The target is a bacterial CN hydrolase domain-containing protein, possibly just one domain of it. Its site combines loop residues with a small helical patch, and the binder is a 70-residue minibinder. All structures and outcomes here are computed predictions, plausible but untested by experiment.

Target sequence: MKKFKAAICQNRQTYDKERNILHVLDMIDEAASNNAELVILPEIFYYPYELPAMPMVQEENKETLSRLAEKARKLKIYLCTGSMAEVSKGKRYNRTYLINPSGKVILEYSKCHLFDVSFKTLHVSESAVFESGNKLAAVKTPLGTIGMLICYDIRFPEMARKLACGMGVEFLIVPAAFNTVTGPAHWDMVFRARAVENQIYVAAASPARKRNSTYKAYGHSMFIDPWGRVLGEANTTEKIIYAETNPKVLSDTRTRLPLLKHRRPEFYK

Starting binder: MDDIVEFLAEMLMDLAKKNPEEADYIFQQLAQYILSNDKLSDETKDPLIIVVYKAMDIVEKIEEERDEKQ

Predicted structure:
């Protein structure tokens, strides 16, 4: 992997999809003007995470993807689109893309673990509106080997492990929208554990917490290095956060504490 | 239906301006009720929920303008 600057757009959302898209396009401009080579958007970046509303705001003709691809091409950056409610052949997916500096989609990922929970004040059925994906996503780039997961996927340690060990991922992008019910207990701990145990960079991208919404995103977007250090972190409000990767941190961490080399996979079945 | 939607919009806007904290609570309950109500068709739900969402955004703007001016 090389040294590069990444940004997460922890964007504020309204209940106006087009306004949100235009706002995020401006945030991407700002991130690029601050020398970000990779810009990352959150899960369902263009609308609050209101699952019953997803049919009203779904993507059917890849129009938003096309606008983001043109932005990446114009700015000559890598762009993780965050996720979108995308219809493909009559089925709806929670889907994210990685776009290169030429405006080409180089990676596609559909959320594999759908968020179906009911406890306390949190009642969510993601499987009522989305189909699950069934493929892991990683790609080699000049920046390094990049993988993607979405939100709930990160709670399954097997996913990040397969990406890190099986596919050589060095930088894991995770568009997310943890809720304020589970976020305080799990957000920091889960994302940092995935970085430490796999000795990889992790970018956890959340929308800003919407003050007046039925689903409240946790916020607290962050970058984590292979040692588990938090390199950059937002609070609950709108912000662009930045971090620089250091390939020496990646190599030194794996040399000093060779966790991946010491694994005994024949034993873990 | 258009008349009902317009009447609701006027009521929610008035409440948002008069008491934004109480309005926030009421609008969240109303949104949940509309979205979870199996007896309402999508043709009924969609225009109603749009009005409620717009009202929730207005409450948020009012509260943020107050915070910024203090």
């Amino acid at each position: 992997m090389k040294k590069f600057k990444a940004a997460i757009c922890q964007n504020r959302q309204t209940y106006d999809k087009e306004r949100n898209i235009l706002h995020v396009l401006d945030m991407i401009d700002e991130a690029a003007s601050n020398n970000a080579e990779l810009v990352i958007l959150p899960e369902i970046f263009y609308y609050p995470y209101e699952l019953p509303a997803m049919p009203m705001v779904q993507e059917e003709n890849k129009e938003t993807l096309s606008r983001l691809a043109e932005k990446a091409r114009k700015l000559k950056i890598y762009l993780c689109t965050g996720s979108m409610a995308e219809v493909s052949k009559g089925k709806r997916y929670n889907r994210t893309y990685l776009i290169n500096p030429s405006g080409k989609v180089i990676l596609e990922y559909s959320k594999c673990h759908l968020f179906d929970v009911s406890f306390k004040t949190l009642h969510v059925s993601e499987s009522a509106v989305f189909e699950s994906g069934n493929k892991l996503a990683a790609v080699k780039t000049p920046l390094g080997t990049i993988g993607m997961l979405i939100c709930y996927d990160i709670r399954f340690p097997e996913m990040a492990r397969k990406l890190a060990c099986g596919m050589g991922v060095e930088f894991l992008i995770v568009p997310a929208a943890f809720n304020t019910v589970t976020g305080p207990a799990h957000w920091d701990m889960v994302f940092r554990a995935r970085a430490v145990e796999n000795q990889i960079y992790v970018a956890a991208a959340s929308p800003a917490r919407k003050r007046n919404s039925t689903y409240k995103a946790y916020g607290h977007s962050m970058f984590i290095d292979p040692w588990g250090r938090v390199l950059g972190e937002a609070n609950t409000t709108e912000k662009i956060i930045y971090a620089e990767t250091n390939p020496k941190v990646l190599s030194d961490t794996r040399t000093r504490l060779p966790l991946l080399k010491h694994r005994r996979p024949e034993f873990y079945k | 239906m258009d008349d009902i939607v317009e009447f609701l919009a006027e009521m929610l806007m008035d409440l948002a301006k008069k008491n934004p904290e109480e309005a926030d609570y009421i609008f969240q309950q109303l949104a949940q009720y509309i979205l979870s109500n199996d007896k309402l068709s999508d043709e009924t739900k969609d225009p109603l929920i749009i009005v409620v969402y717009k009202a929730m955004d207005i409450v948020e703007k009012i509260e943020e303008e107050r915070d910024e001016k203090q």

Binder helix 3 runs from target Met56 past Tyr15 to a positive cluster of Arg12, Lys210 and Arg211, while helix 2 reaches target Pro52, Asn212 and Thr214. Each step swaps binder residues in the running best, initially the starting design.

The first step pairs p.Leu35Asn with p.Tyr53Pro. Leu35 rests on target Pro52, and Tyr53 on target Tyr15, Tyr47 and Glu50. The variant comes out far behind in the prediction, with no reliable placement. Proline may disrupt helix 3, and both swaps remove nonpolar surface.

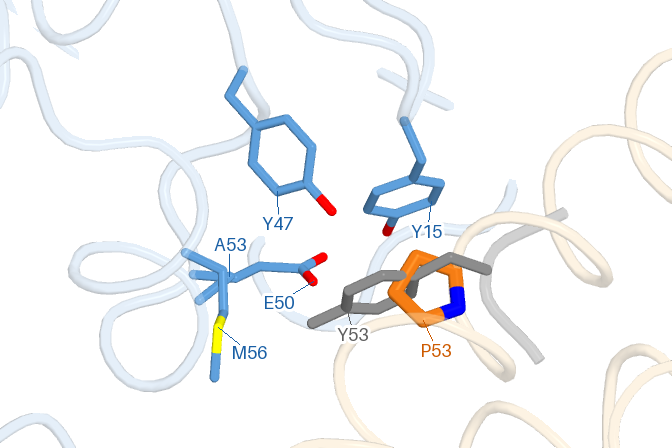
The p.Tyr53Pro swap near target Tyr15, Tyr47 and Glu50, with the old side chain gray, the new orange and the target's residues blue. These views use one predicted model apiece and draw its polar contacts as dashes; the description keeps to bonds found in a majority of the models.

Next come p.Gln28Asn, p.Asp57Glu and p.Glu64Leu. Gln28 grazes the target loop around Ser213, and Glu64 pairs with target Arg12. Asp57 lies against target Thr14 and Tyr15, hydrogen-bonds to the latter's backbone and forms a salt bridge with target Lys210. Predicted binding is much weaker, and the pose uncertain. A longer acid may misalign the bonds at position 57, though the swaps' effects cannot be separated.

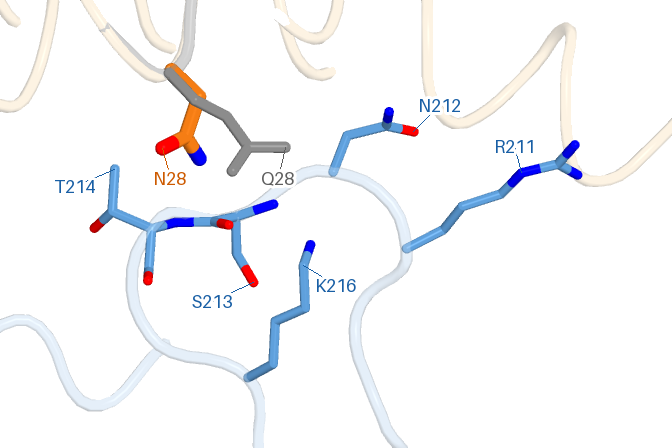
The p.Gln28Asn swap, laid onto the earlier pose, near target Asn212, Ser213 and Thr214.

With p.Asp46Asn, an acid touching target Met56 becomes an amide. This design is predicted to bind more tightly and becomes the running best. Asn46 keeps the contact, while the binder's own Met56 leaves target Asn212. A neutral group may be easier to place against the target's nonpolar methionine.

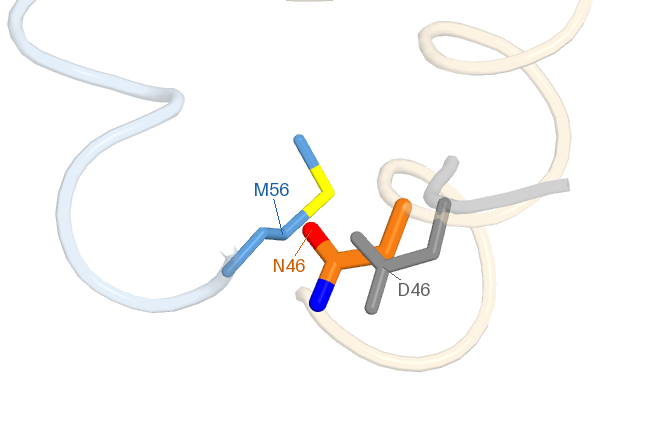
The p.Asp46Asn swap beside target Met56.

The swap p.Asp57Phe replaces the acid bonded to target Tyr15 and Lys210. It falls far behind in the prediction, and no dependable pose emerges. A bulky ring can make neither the hydrogen bond nor the salt bridge, which probably explains the loss.

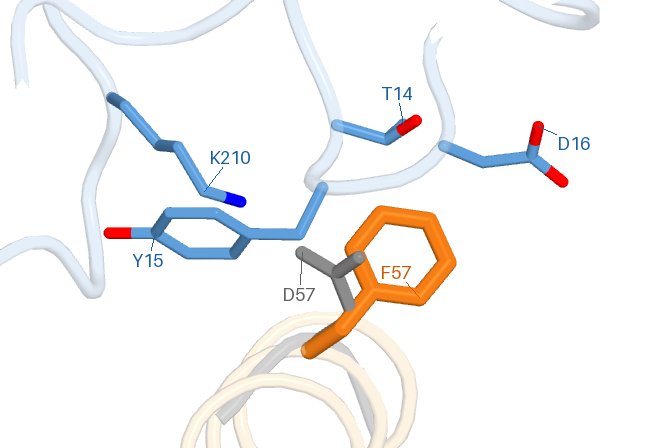
The p.Asp57Phe swap, laid onto the earlier pose, near target Tyr15 and Lys210.

Another step combines p.Asp57Asn, at the same spot, with p.Glu63Arg, where the glutamate pairs with target Arg211 and hydrogen-bonds to target Asn212. The variant is predicted to bind far more weakly and cannot be placed reliably. Removing two negative charges and adding a positive one likely suits this basic patch poorly.

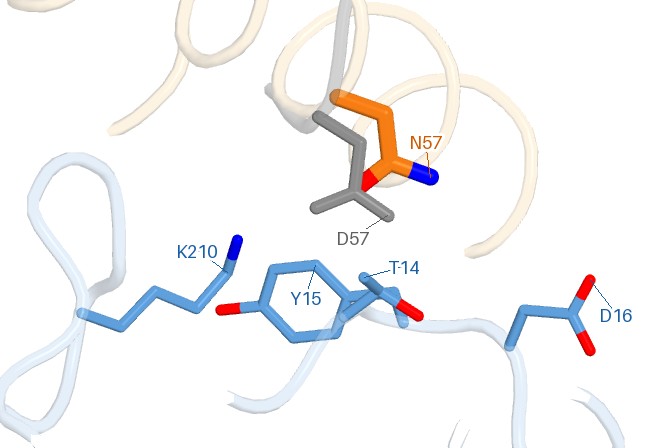
The p.Asp57Asn swap, laid onto the earlier pose, near target Tyr15 and Lys210.

Together, p.Leu35Val, p.Tyr53Met and p.Glu63Ser alter side chains touching target Pro52, Tyr15 and Arg211, respectively. The prediction puts this design far behind, with its position unresolved. Losing the broad tyrosine ring is a plausible cause, but it is not tested alone.

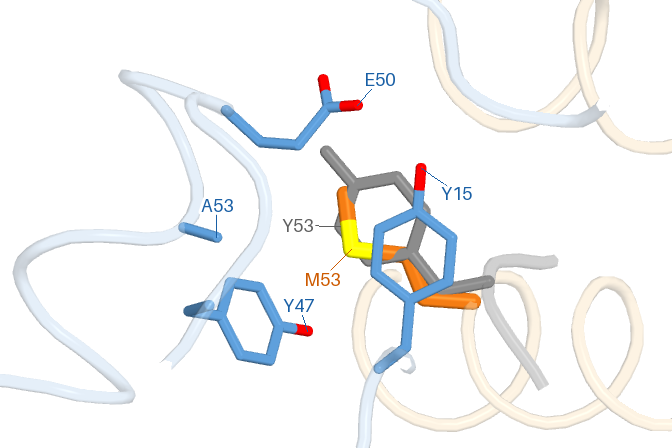
The p.Tyr53Met swap near target Tyr15, Tyr47 and Glu50.

The pair p.Ile50Met and p.Val59Ala follows. Ile50 sits against target Met56, while Val59 only brushes target Asn212. The design comes out ahead in the prediction, and both swaps are kept. Their contacts are much as before, but binder Met56 gains a backbone hydrogen bond to target Asn212 as binder Asp24 loses its bond there. Flexible Met50 may fit better, or the smaller Ala59 may let the helix settle.

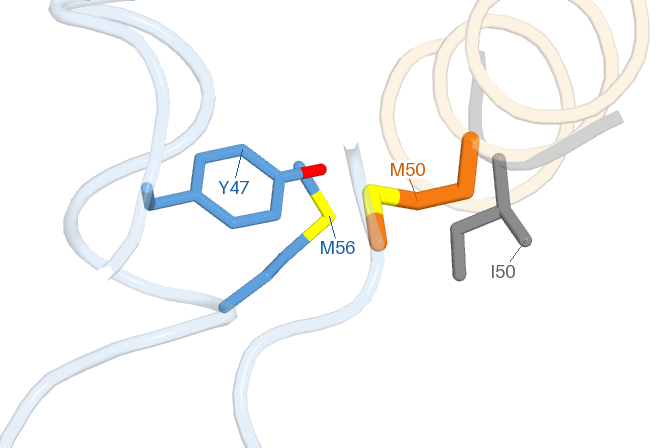
The p.Ile50Met swap near target Tyr47 and Met56.

In p.Asp57Met with p.Glu63Asp, the partners of target Lys210 and Arg211 both change. Modelled binding is much weaker, and the binder shifts. Met57 touches target Tyr15 and Asp16 without the former polar bonds, Asp63 hardly reaches target Arg211, and binder Glu60 loses bonds too. New contacts elsewhere apparently cannot compensate.

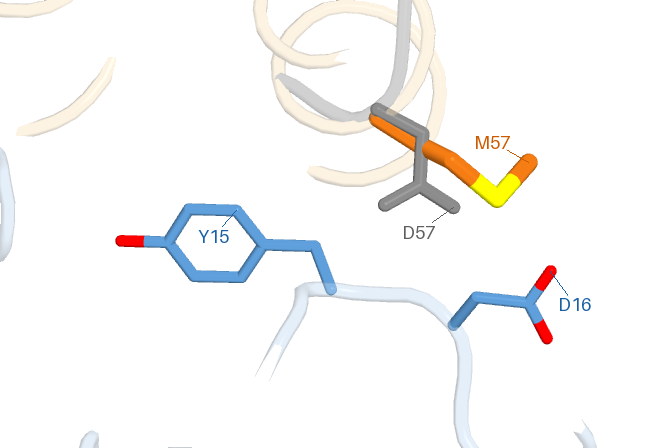
The p.Asp57Met swap near target Tyr15 and Asp16, with the old binder laid onto the new pose.

Now p.Gln28Asn accompanies p.Met56Phe. In the running best, Gln28 hydrogen-bonds to the backbone of target Ser213, and binder Met56 touches target Tyr15 and bonds through its backbone to target Asn212. Tighter binding is predicted, so both carry forward. Asn28 keeps its bond and adds one to target Thr214, Phe56 lies against target Tyr15, Asn212 and Ser213, and binder Asp24 gains bonds to target Ser213 and Lys216. The ring may fill the space between two target loops, although either swap could supply the gain.

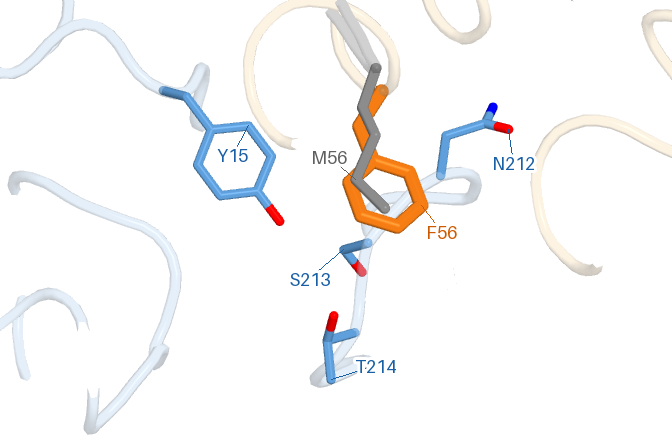
The p.Met56Phe swap among target Tyr15, Asn212, Ser213 and Thr214.

With p.Asp24Lys, the charge reverses on a residue that touches target Asn212 and bonds to target Ser213 and Lys216. This variant lands far behind in the prediction, without a trustworthy pose. Repulsion between the two lysines is a likely reason.

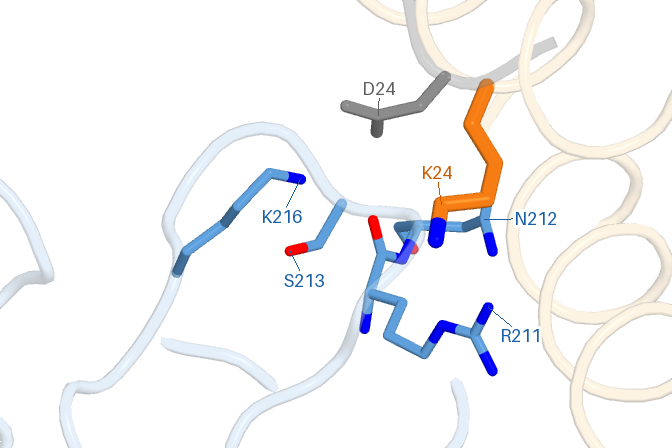
The p.Asp24Lys swap, laid onto the earlier pose, near target Asn212, Ser213 and Lys216.

The next step joins p.Ala31Val and p.Glu64Leu. Ala31 skims target Thr214, and Glu64 pairs with target Arg12. Predicted binding is about the same, and neither is kept. Val31 still makes little contact, Leu64 leans on the arginine, and binder Glu60 loses its hydrogen bonds to target Asn212. The salt bridge at position 64 seems replaceable.

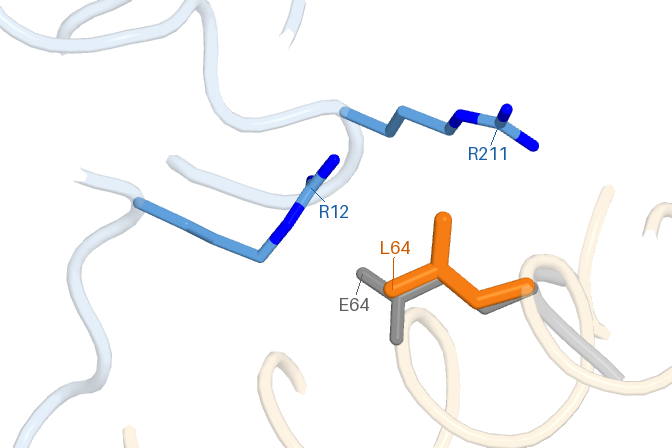
The p.Glu64Leu swap near target Arg12 and Arg211.

The swaps p.Tyr53Asp and p.Asp57Gln sit one helical turn apart. Tyr53 lies against target Tyr15 and Glu50, and Asp57 bonds to target Tyr15 and Lys210. The variant is predicted to bind far more weakly, and its placement is uncertain. It gives up both a broad ring and a well-placed charge, and either loss could be responsible.

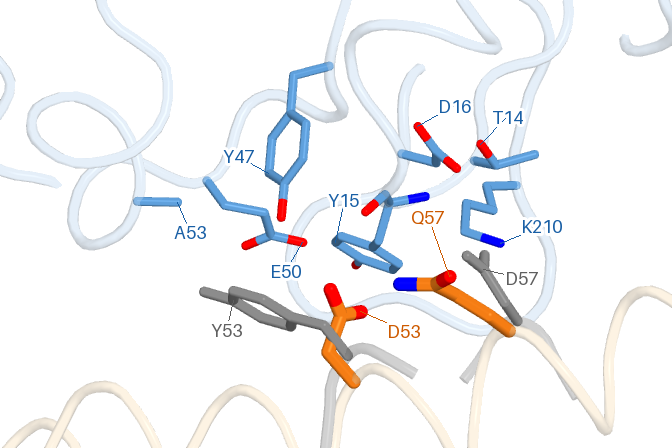
The p.Tyr53Asp and p.Asp57Gln swaps, laid onto the earlier pose, near target Tyr15, Glu50 and Lys210.

On its own, p.Ala31His enlarges the side chain that skims target Thr214. The prediction is essentially level, so the running best stands. His31 now rests on that threonine, while binder Asn28 trades its hydrogen bond there for simple contact, and the two effects may cancel.

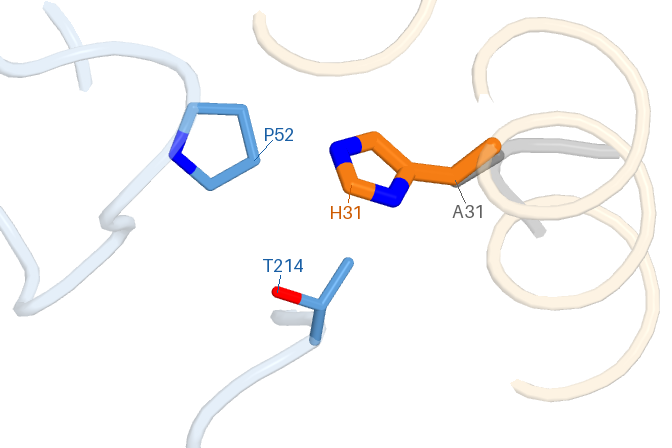
The p.Ala31His swap near target Pro52 and Thr214.

Then p.Ala31His is combined with p.Leu35Val and p.Glu63Gln. Ala31 is just within reach of target Thr214, Leu35 rests on target Pro52, and Glu63 bonds to target Arg211 and Asn212. The trio comes out ahead in the prediction and enters the running best. His31 meets the threonine, Val35 stays on the proline, and Gln63 keeps its contacts except for the salt bridge. Binder Ile49 also settles against target Pro52 and Met56, so closer packing may explain the gain. Since the histidine alone makes little difference, at least one of its companions appears necessary.

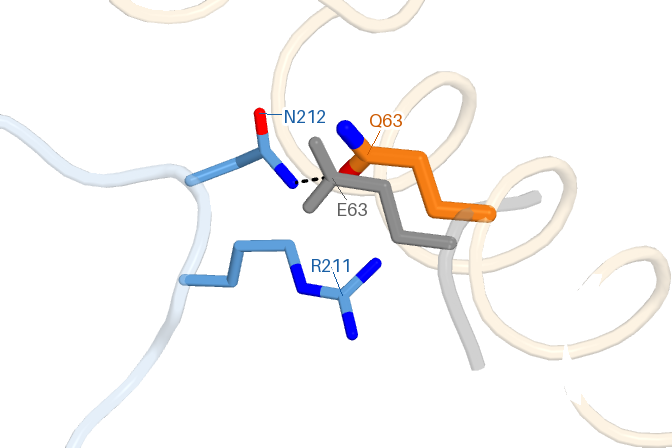
The p.Glu63Gln swap near target Arg211 and Asn212.

Two acids change in p.Asp24Asn with p.Glu60Asp. Asp24 bonds to target Ser213 and Lys216, and Glu60 to target Lys210, Arg211 and Asn212. Predicted binding hardly moves, and neither swap is kept. Asn24 merely touches target Asn212, while the shorter Asp60 lets go of target Arg211 but holds Lys210 and Asn212. Those remaining bonds may be enough.

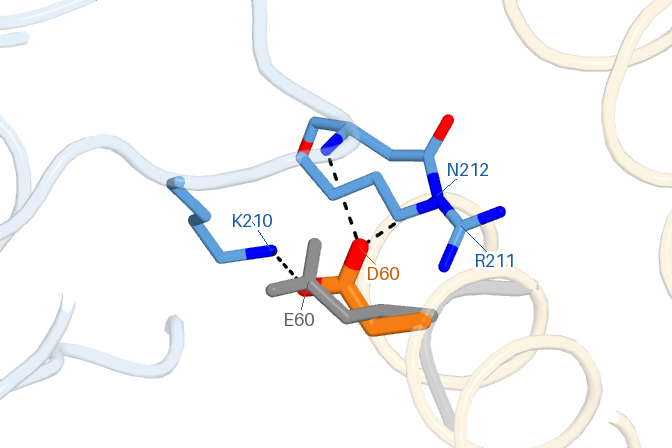
The p.Glu60Asp swap near target Lys210, Arg211 and Asn212.

Another step brings together p.Pro20Arg, p.Asp24Asn and p.Glu64Arg. Pro20 grazes target Asn212, while Asp24 and Glu64 pair with target Lys216 and Arg12, respectively. The design trails far behind in the prediction, with no settled pose. Because Asn24 is tolerated in the previous step, suspicion falls on the two new arginines, which the target's positive loops probably repel.

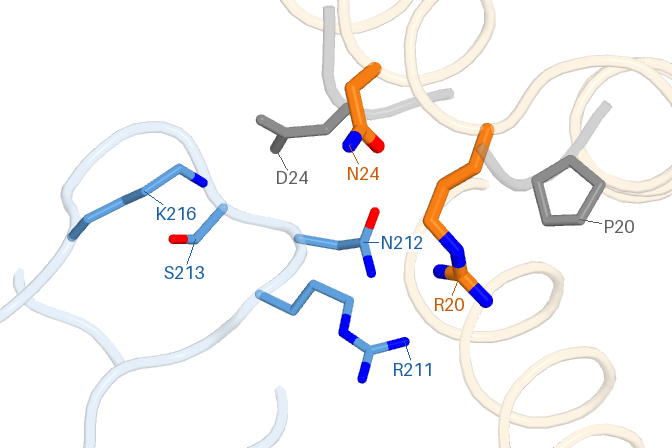
The p.Asp24Asn and p.Pro20Arg swaps, laid onto the earlier pose, near target Arg211, Asn212 and Lys216.

The swap p.Asn46Gln lengthens the amide touching target Met56. Binding is predicted to be about the same, and the running best stays. Gln46 makes the same contact, which suggests that being neutral matters more here than length.

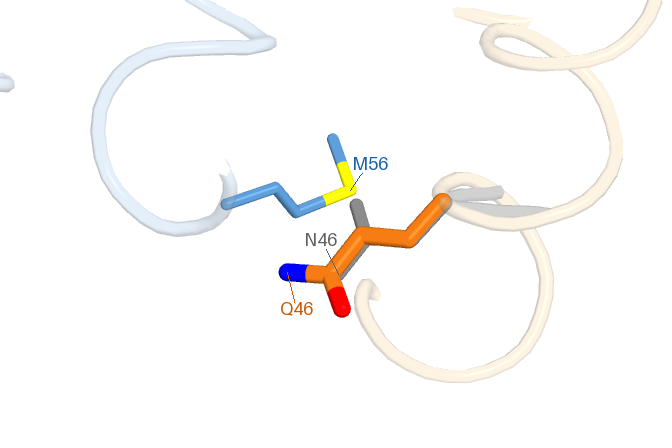
The p.Asn46Gln swap beside target Met56.

The overall best design carries p.Gln28Asn, p.Ala31His, p.Leu35Val, p.Asp46Asn, p.Ile50Met, p.Met56Phe, p.Val59Ala and p.Glu63Gln. It is predicted to bind far more tightly than the starting design, and its interface is modelled with confidence.

Final binder: MDDIVEFLAEMLMDLAKKNPEEADYIFNQLHQYIVSNDKLSDETKNPLIMVVYKAFDIAEKIQEERDEKQ

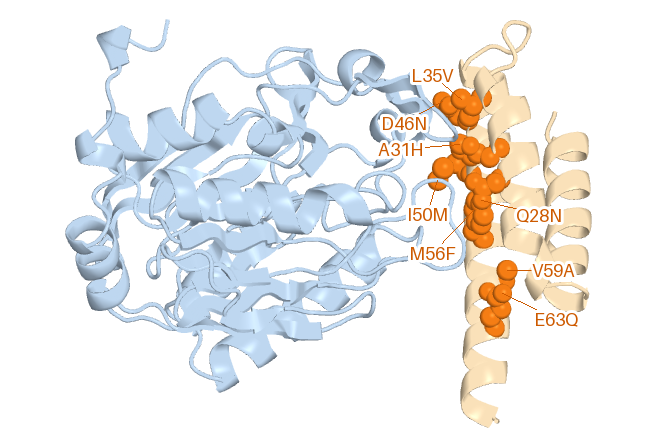
The whole final complex, with the target pale blue, the binder pale orange and the side chains that differ from the start as orange spheres.

For this target, the predictions favor a binder anchored by Tyr53 against target Tyr15 and by Asp57, a short acid linking that residue's backbone to target Lys210. Every variant that replaces either falls far behind, though only position 57 is tested alone. Beside them, the best design has an aromatic ring at binder position 56 and an acid at 60, where glutamate and aspartate both reach target Lys210 and Asn212.

Against target Pro52 and Met56, the predictions favor a neutral amide at binder position 46, alongside nonpolar side chains at 35, 49 and 50. Binder Asn28, His31 and Gln63 suit the target loop from Arg211 to Thr214, although each is gained in company with other swaps. The salt bridges at binder positions 24, 63 and 64 each appear dispensable, but every variant with a positive charge at one of them is predicted to bind far more weakly. The predictions therefore favor preserving Tyr53 and Asp57 and keeping lysine and arginine away from the target's basic loops.